The target is bacterial peptide deformylase, with this sequence: MSILKILLYPDNRLRNKAEYVNSIDNNTQIIINNLLDTLYYNKGIGLSATQVNIHKKIIVLNIEKEIILINPELIYKSNEKIDYIKEGCLSIPNIFYSVPRYKTIKIKALDRNGNKLIINSKNNYLLSICIQHEIDHLNGKLFIDYLSELKKSIIFRKINKYIKINDINK

The starting binder is a nanobody, numbered sequentially along its chain: DVQLQESGGGLVQAGGSLRLSCAASGSFSDFTTIGWWRQAPGKEREFVARIVGQQYFSLADSVKGRFTISIDSAENTLALQMNRLKPEDTAVYYCFAKLRTPYWGQGTQVTVSS

A model of the two together, with the target as the first chain:
Amino acid sequence: MSILKILLYPDNRLRNKAEYVNSIDNNTQIIINNLLDTLYYNKGIGLSATQVNIHKKIIVLNIEKEIILINPELIYKSNEKIDYIKEGCLSIPNIFYSVPRYKTIKIKALDRNGNKLIINSKNNYLLSICIQHEIDHLNGKLFIDYLSELKKSIIFRKINKYIKINDINK
Amino acid sequence: DVQLQESGGGLVQAGGSLRLSCAASGSFSDFTTIGWWRQAPGKEREFVARIVGQQYFSLADSVKGRFTISIDSAENTLALQMNRLKPEDTAVYYCFAKLRTPYWGQGTQVTVSS
Repeated sequence: MSILKILLYPDNRLRNKAEYVNSIDNNTQIIINNLLDTLYYNKGIGLSATQVNIHKKIIVLNIEKEIILINPELIYKSNEKIDYIKEGCLSIPNIFYSVPRYKTIKIKALDRNGNKLIINSKNNYLLSICIQHEIDHLNGKLFIDYLSELKKSIIFRKINKYIKINDINK
Repeated sequence: DVQLQESGGGLVQAGGSLRLSCAASGSFSDFTTIGWWRQAPGKEREFVARIVGQQYFSLADSVKGRFTISIDSAENTLALQMNRLKPEDTAVYYCFAKLRTPYWGQGTQVTVSS
């Protein structure tokens, strides 16, 4: 078990864009396992490699089952959006807001074995939101980027207080 | 290991109600997914209701508007309120909890007579 350090907002490394994974090798499997161990330790439902300062296009999800997404790409997004389901983020602790997301998506990706994978979210709105949230991380985007400047300043103060109280050093 | 124990099953007339409960040896807050699945005779186990991340509630289409899933954090019990029961709801109902390893209860029989 190897628990990676999760980067906390406003750490600038959260804004680095992830690189395409050109080959799925033993190191890729180690990264995936460490992401999963980190996700389970924090009892989260999704984690992107960029959140642990690994700038590769790798996402792990644990909603109903474990899902590994390598080089995920949105290939369909509905015209309809959903904006009433609150999102949280392991990189922005204790902050929950709803933001607009596409209601239904299709993605293509590779699984951990390099096999092609297509996911259609259909009526699983949580899956749709989580995939979009995690893909945003790979592009250096955080869910709070959709919020007003006032809300962002409140969040900034809350996170600084959290860091101070928990003696977290970045 | 986590142990899950269901209770509250039984025989009920169509249109009636039952409330299932599931007790866990560990805290339900330790899991990312908790819920209820069911298995009718000769059928595969199917999803009924779940809570993900302690706040994302989902129900199968066949039970929406009739069933409610809830958690009592003080008593550490997961509940399934089943209203307007139909004969097709007849099944063994299983409590489910997962962080990494999935855990299942022993099941409780629900029988709905017409």

All the structures and outcomes here come from computation, not from experiment.

The first trial, Tyr56Asn, likely leaves complex formation about unchanged. In the binder's CDR2 loop, Tyr56 rests against the target's Ile85 and Leu126, while asparagine reaches only Leu126. The aromatic ring therefore seems dispensable in this pose. The starting design remains the baseline, the best design so far and the one we edit next.

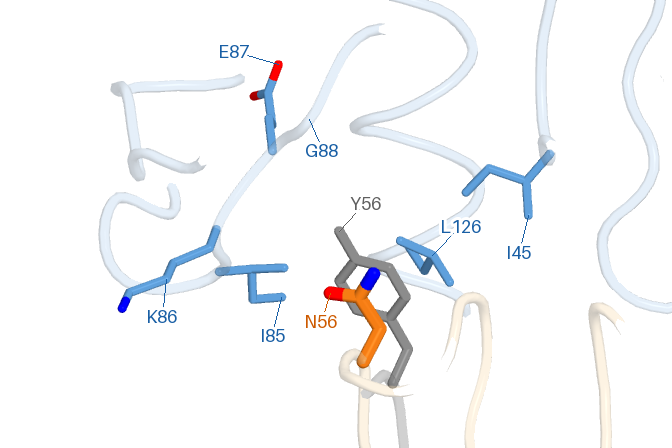
Tyr56Asn, with the old side chain in gray, the new one in orange, and target residues, including Ile85 and Leu126, in blue. Dashes in these pictures mark polar contacts in a single prediction; some don't hold up in repeat predictions, and the text doesn't count them.

With Val52Ile/Arg100Lys, the binder is predicted to hold the target about as firmly. In CDR2, Val52 touches the target's Ile45, Ile63 and Leu126; isoleucine keeps Leu126 and trades the others for Glu64. In CDR3, Lys100 still lies against target Tyr40 but lacks arginine's salt bridge to Asp37. New packing by the binder's Asp30 and Thr32 may offset the losses. Neither swap is kept.

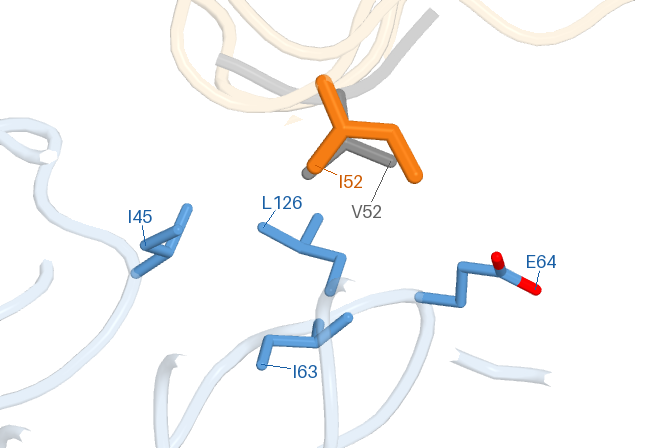
Val52Ile among target residues Ile45, Ile63, Glu64 and Leu126.

Next comes Arg50Tyr/Tyr56Leu/Leu99Glu, and modeling suggests that the binder loses affinity. Position 50 exchanges its salt bridge to target Glu64 for contact with Leu126, Leu56 moves to the target's Lys86, Glu87 and Phe96, and Glu99 loses leucine's packing against target Lys43. The binder shifts, and its CDR1 loop gives up polar bonds. Those losses could explain the result, though we cannot single out one swap.

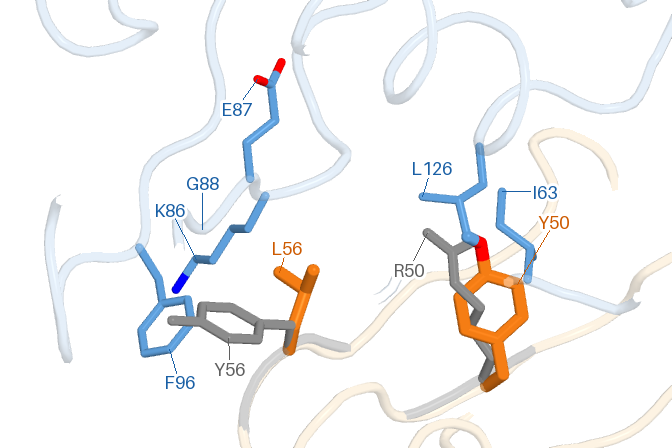
Tyr56Leu and Arg50Tyr near target Lys86, Glu87, Phe96 and Leu126, with the old binder overlaid on the new pose.

For Asp30Thr/Val52Phe/Arg100Trp, the prediction is strongly unfavorable. The swaps remove the side chains that pair with the target's Lys43 and Asp37, and put a large ring where valine meets a hydrophobic patch. The model cannot place this binder reliably, so there are no new contacts to interpret.

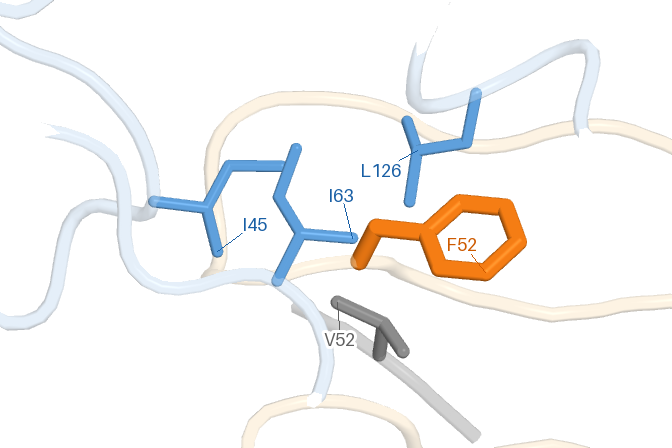
Val52Phe, one of this trial's swaps, with target Ile45, Ile63 and Leu126.

Val52Phe on its own likely disfavors complex formation, and strongly. Again no trustworthy arrangement emerges, so this swap is enough to do the damage. The target's Ile45, Ile63 and Leu126 should suit phenylalanine chemically, which suggests that the trouble is a lack of room.

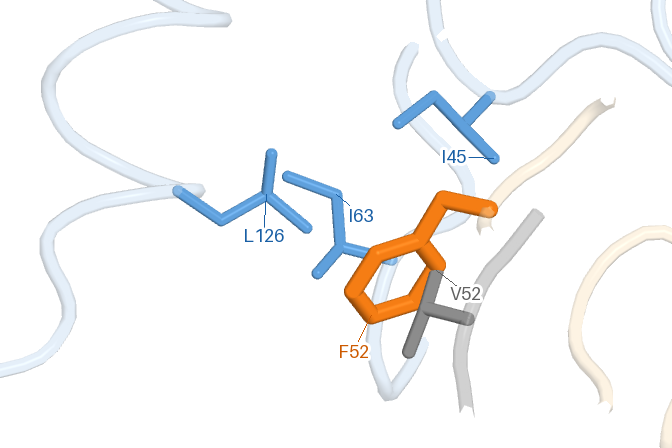
Val52Phe beside the target's Ile45, Ile63 and Leu126.

With Val52Ser, the binder is expected to hold on about as firmly as the baseline. Serine only grazes the three hydrophobic residues that valine touches, but the binder's Tyr56 picks up contact with target Ile45 and a hydrogen bond to the Gly88 backbone, perhaps compensating. Position 52 apparently tolerates a small side chain much more readily than a ring. The baseline stays.

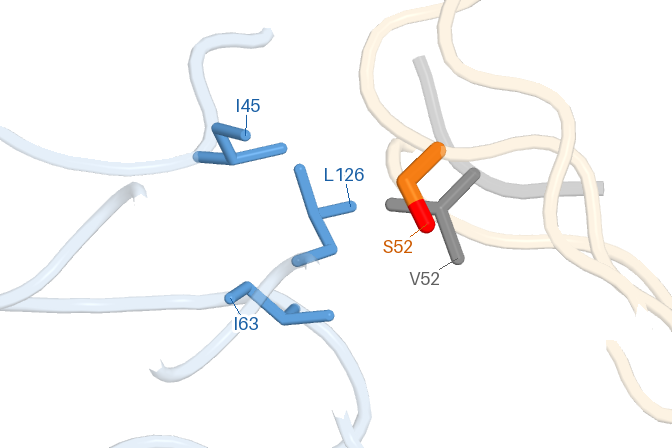
Val52Ser with target residues Ile45, Ile63 and Leu126.

Upon Gly53Gln/Gln55Phe, modeling suggests that the binder gains affinity. In CDR2, Gly53 has no steady partner, whereas glutamine hydrogen-bonds to the backbone of target Lys43 and leans on Ile45. Gln55 only brushes target Phe96, whereas phenylalanine lies against Lys86. Two nearly idle positions now take part, which plausibly explains the gain, and both swaps enter the baseline.

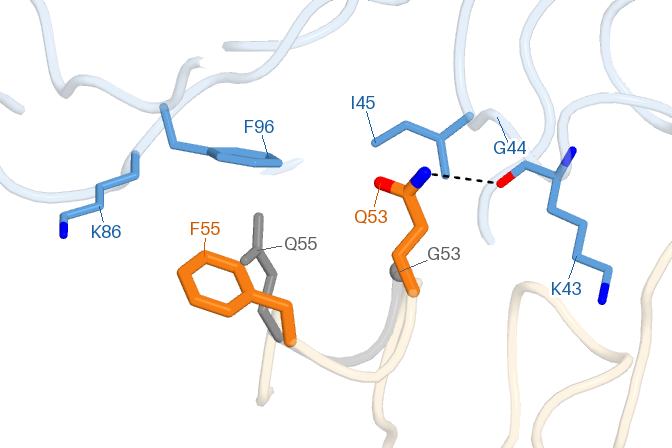
Gly53Gln and Gln55Phe with target Lys43, Ile45, Lys86 and Phe96.

Thr33Val/Arg50Phe/Val52Ile is computed to be highly unfavorable. Valine lacks the hydroxyl with which Thr33 bonds to the backbone of target Ile63. Phe50 still touches target Glu64, but cannot replace arginine's salt bridge to it or its hydrogen bond to Asn124. Ile52 keeps valine's contact with target Leu126 and was tolerated in an earlier pair, so the lost polar bonds are the likelier cause.

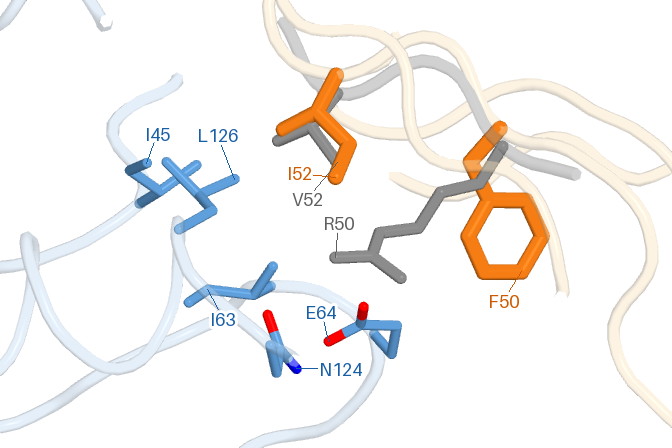
Val52Ile and Arg50Phe near target Ile63, Glu64, Asn124 and Leu126.

Thr32Ala/Ser58Asp likely works against complex formation. In CDR1, Thr32 sits against target Lys43 and hydrogen-bonds to Asn62; alanine loses that bond and barely reaches the surface. Asp58 offers little in return, just a glancing contact with target Leu126 where serine has no steady one. The binder's Gln53 also loses its bond to the target backbone. We keep the baseline.

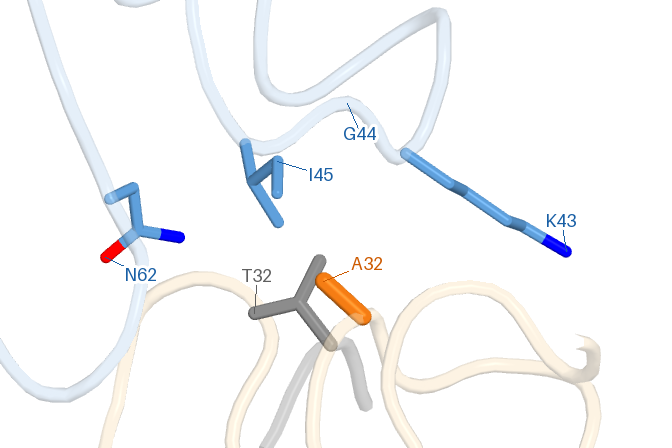
Thr32Ala beside target Lys43, Gly44, Ile45 and Asn62.

With Tyr56Gly, the binder is predicted to hold the target far less firmly. In this baseline, tyrosine covers the target's Ile85, Lys86 and Leu126 and bonds to the Lys86 backbone, while glycine makes no lasting contact. The binder moves, and although its Gln54 finds target Ile45, CDR1 loses its polar links to the target's Lys43, Asn62 and Ile63. Since asparagine was tolerated earlier, the cost may lie in removing the side chain altogether.

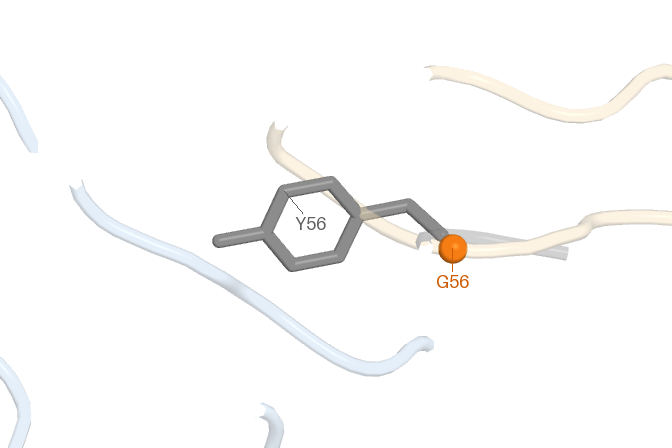
Tyr56Gly, with the old binder superimposed on the new pose.

Now those two trials are combined as Thr32Ala/Tyr56Gly/Ser58Asp, and modeling suggests a gain in affinity. The swapped residues hardly explain it: Ala32 touches target Lys43 without threonine's bond to Asn62, while Gly56 and Asp58 only skim the target. But the pose shifts, and the binder's Phe55 now nestles among the target's Ile45, Glu87, Gly88, Leu126, Ile129, Cys130 and His133.

Burying that ring may outweigh the polar bonds lost from CDR1. All three swaps join the baseline, and they show us that changes that are unfavorable separately can be favorable together.

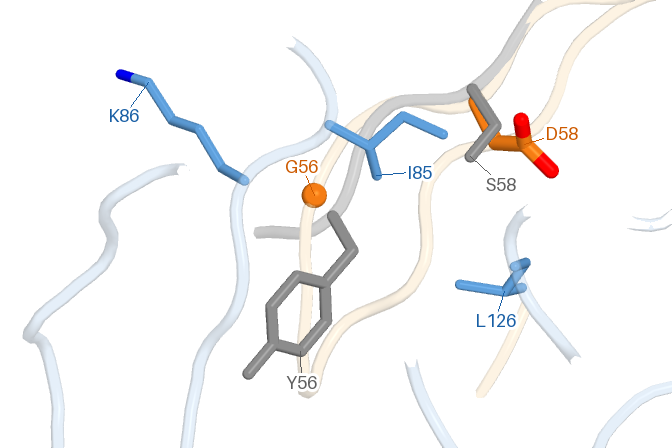
Tyr56Gly and Ser58Asp near target Ile85, Lys86 and Leu126, with the old binder overlaid on the new pose.

For Val52Ala/Phe55Thr/Leu99Ile, the computed effect is very unfavorable. Ala52 still touches target Ile45, and Ile99 keeps target Tyr40 and Asn62 while losing Lys43. The largest change is at binder position 55, where threonine retains only Leu126 from the target's pocket. Emptying that pocket is a plausible cause, though this trial does not isolate it.

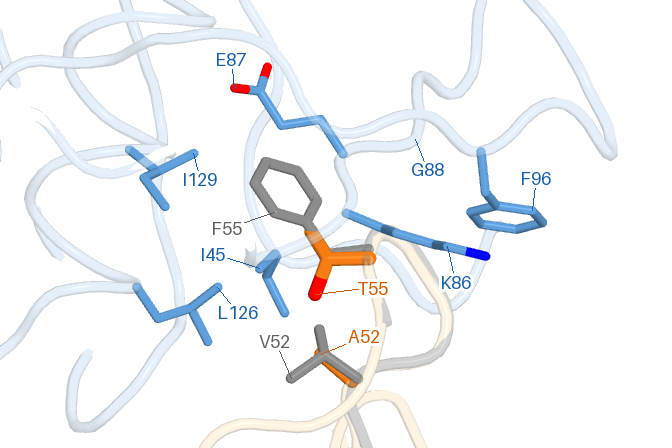
Phe55Thr and Val52Ala with target residues including Ile45, Glu87, Leu126 and Ile129.

Leu99Ile/Arg100Ser likely disfavors complex formation. Both CDR3 positions stay against target Tyr40, and the backbone bond from position 99 to target Asn62 survives. However, isoleucine, which branches closer to the backbone, again misses target Lys43, and serine cannot make the salt bridge that arginine forms with target Glu66 in this baseline. Either loss could matter.

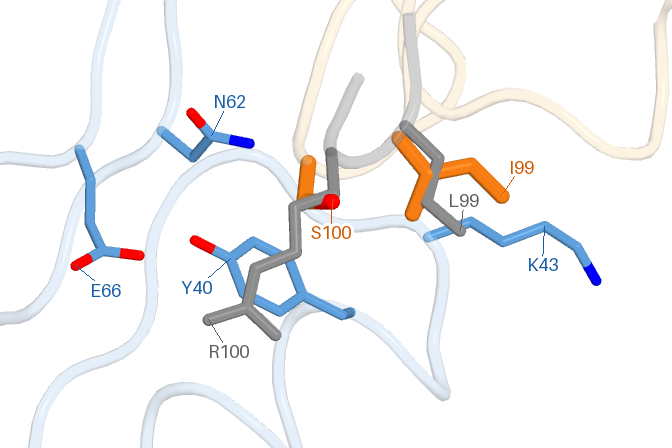
Leu99Ile and Arg100Ser beside target Tyr40, Lys43, Asn62 and Glu66.

With Val52Thr, the binder is predicted to grip the target more firmly. Threonine has nearly valine's shape and touches the same target residue, Ile45. The differences appear elsewhere: the binder's Gly56 forms a backbone-to-backbone hydrogen bond with target Lys86, and its Lys98 meets target Glu64. The hydroxyl has no evident partner on the target, so it may act by helping CDR2 settle. This swap is carried forward.

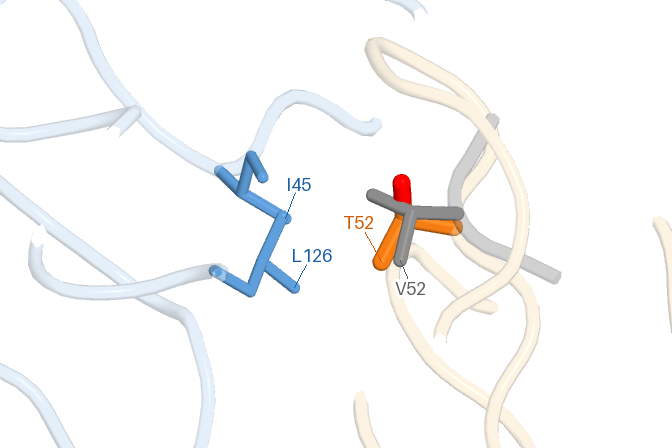
Val52Thr next to the target's Ile45 and Leu126.

Upon Phe55Ile/Gly56Tyr, the modeled affinity falls sharply. Isoleucine sits outside the pocket, against target Phe96. Tyr56 returns to the target's Ile85 and Leu126, but glycine's backbone bond to Lys86 is gone. The binder shifts and its Asp30 regains the salt bridge with target Lys43, yet these recovered contacts apparently cannot pay for a vacant pocket.

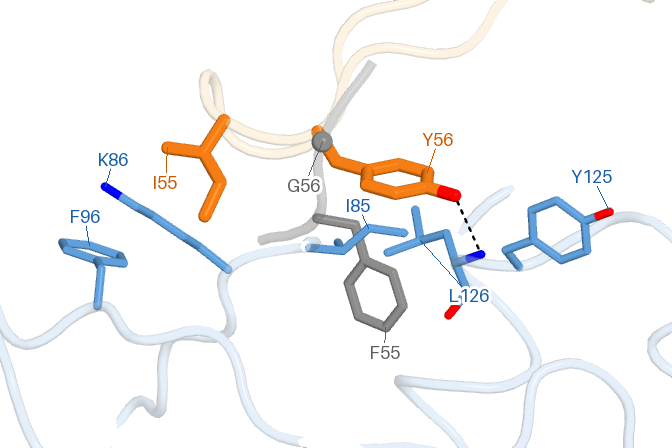
Phe55Ile and Gly56Tyr near target Ile85, Lys86, Phe96 and Leu126, with the old binder laid over the new pose.

Thr33Arg/Phe55Trp comes out as strongly unfavorable in the prediction. Arg33 keeps the bond to target Ile63 and adds a salt bridge to Glu64, while Trp55 occupies the pocket and bonds to the backbone of target Gly88. The price may be paid nearby: the binder's Gln54 and Gly56 lose their backbone pairing with target Gly88 and Lys86, and its Arg50 lets go of target Asn124.

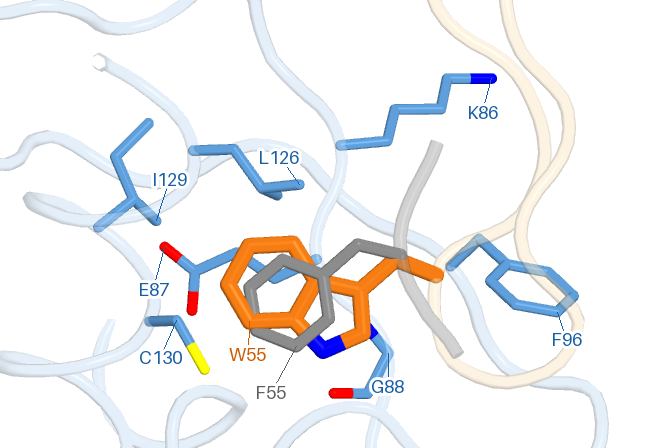
Phe55Trp, one of this trial's swaps, near target Lys86, Gly88, Leu126 and Cys130.

Phe55Trp alone likely disfavors complex formation, though less severely. Tryptophan keeps phenylalanine's partners and adds target Gly88, but the same backbone pairing disappears. The larger ring may be holding the loop away from the target. The comparison also suggests that Thr33Arg adds harm alongside tryptophan, despite its salt bridge.

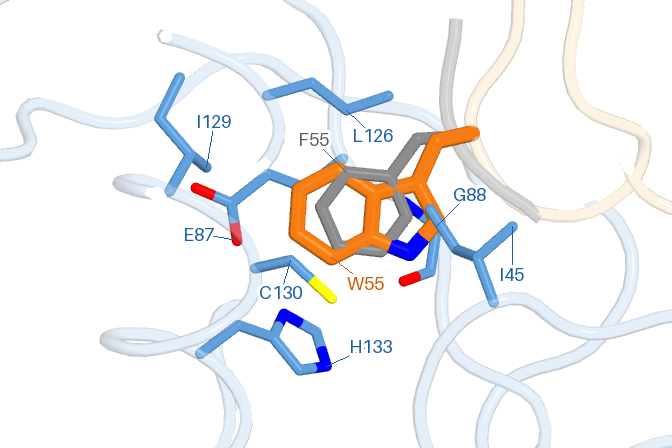
Phe55Trp among target residues including Ile45, Gly88, Ile129 and His133.

With Gly56Ile/Arg100Lys, the binder is expected to hold the target less firmly. Ile56 preserves the backbone bond to target Lys86 and adds packing against Lys86 and Phe96. Lys100 stays on target Tyr40 but loses the salt bridge, which in this baseline goes to Asp37. That loss was tolerated in an earlier pair, so strain from replacing a flexible glycine may also contribute. Neither swap is kept.

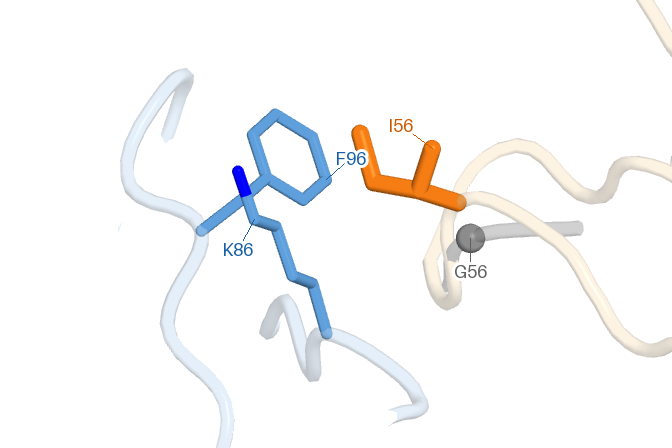
Gly56Ile beside the target's Lys86 and Phe96.

The best design overall carries Thr32Ala/Val52Thr/Gly53Gln/Gln55Phe/Tyr56Gly/Ser58Asp. It is predicted to bind far better than the starting nanobody, and its interface is modeled with confidence.

Here is its sequence: DVQLQESGGGLVQAGGSLRLSCAASGSFSDFATIGWWRQAPGKEREFVARITQQFGFDLADSVKGRFTISIDSAENTLALQMNRLKPEDTAVYYCFAKLRTPYWGQGTQVTVSS

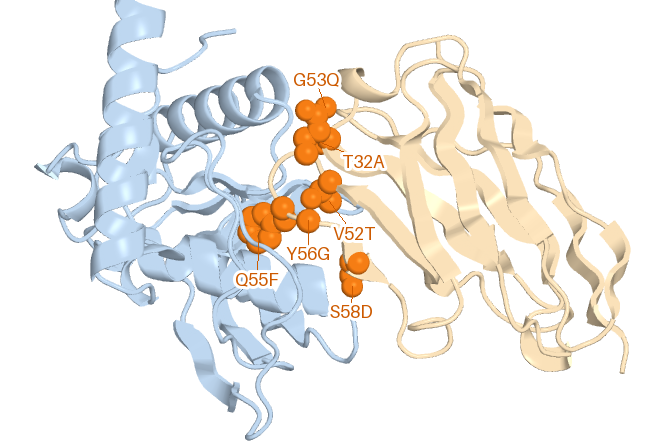
The whole final complex, with the target in pale blue, the binder in pale orange, and the side chains that differ from the start as orange spheres.

So what does this target want from a binder? The predictions favor a phenylalanine at binder position 55, seated in the largely hydrophobic pocket formed by the target's Ile45, Leu126, Ile129, Cys130 and His133. On either side, the binder's Gln54 and Gly56 pair their backbones with target Gly88 and Lys86. Position 52 does best with a compact threonine, and Gln53 reaches across to target Lys43. Glycine at 56 is favored together with Ala32 and Asp58, so those three are best treated as a set.

Around that center, the favored designs keep a hydroxyl at binder position 33 for the backbone of target Ile63, and an arginine at 50 for target Glu64 and Asn124. In CDR3, Lys98 bonds to target Asn62, Leu99 lies across target Tyr40 and Lys43, and Arg100 pairs with target Asp37. The evidence here is less direct, because none of these positions is changed alone.

The predictions argue against an aromatic ring at 52, against shrinking or enlarging the seated phenylalanine at 55, and against combinations that strip away the surrounding polar bonds. They also caution against judging a swap by its own new contacts, since a side chain can gain partners while its neighbors lose their backbone hydrogen bonds.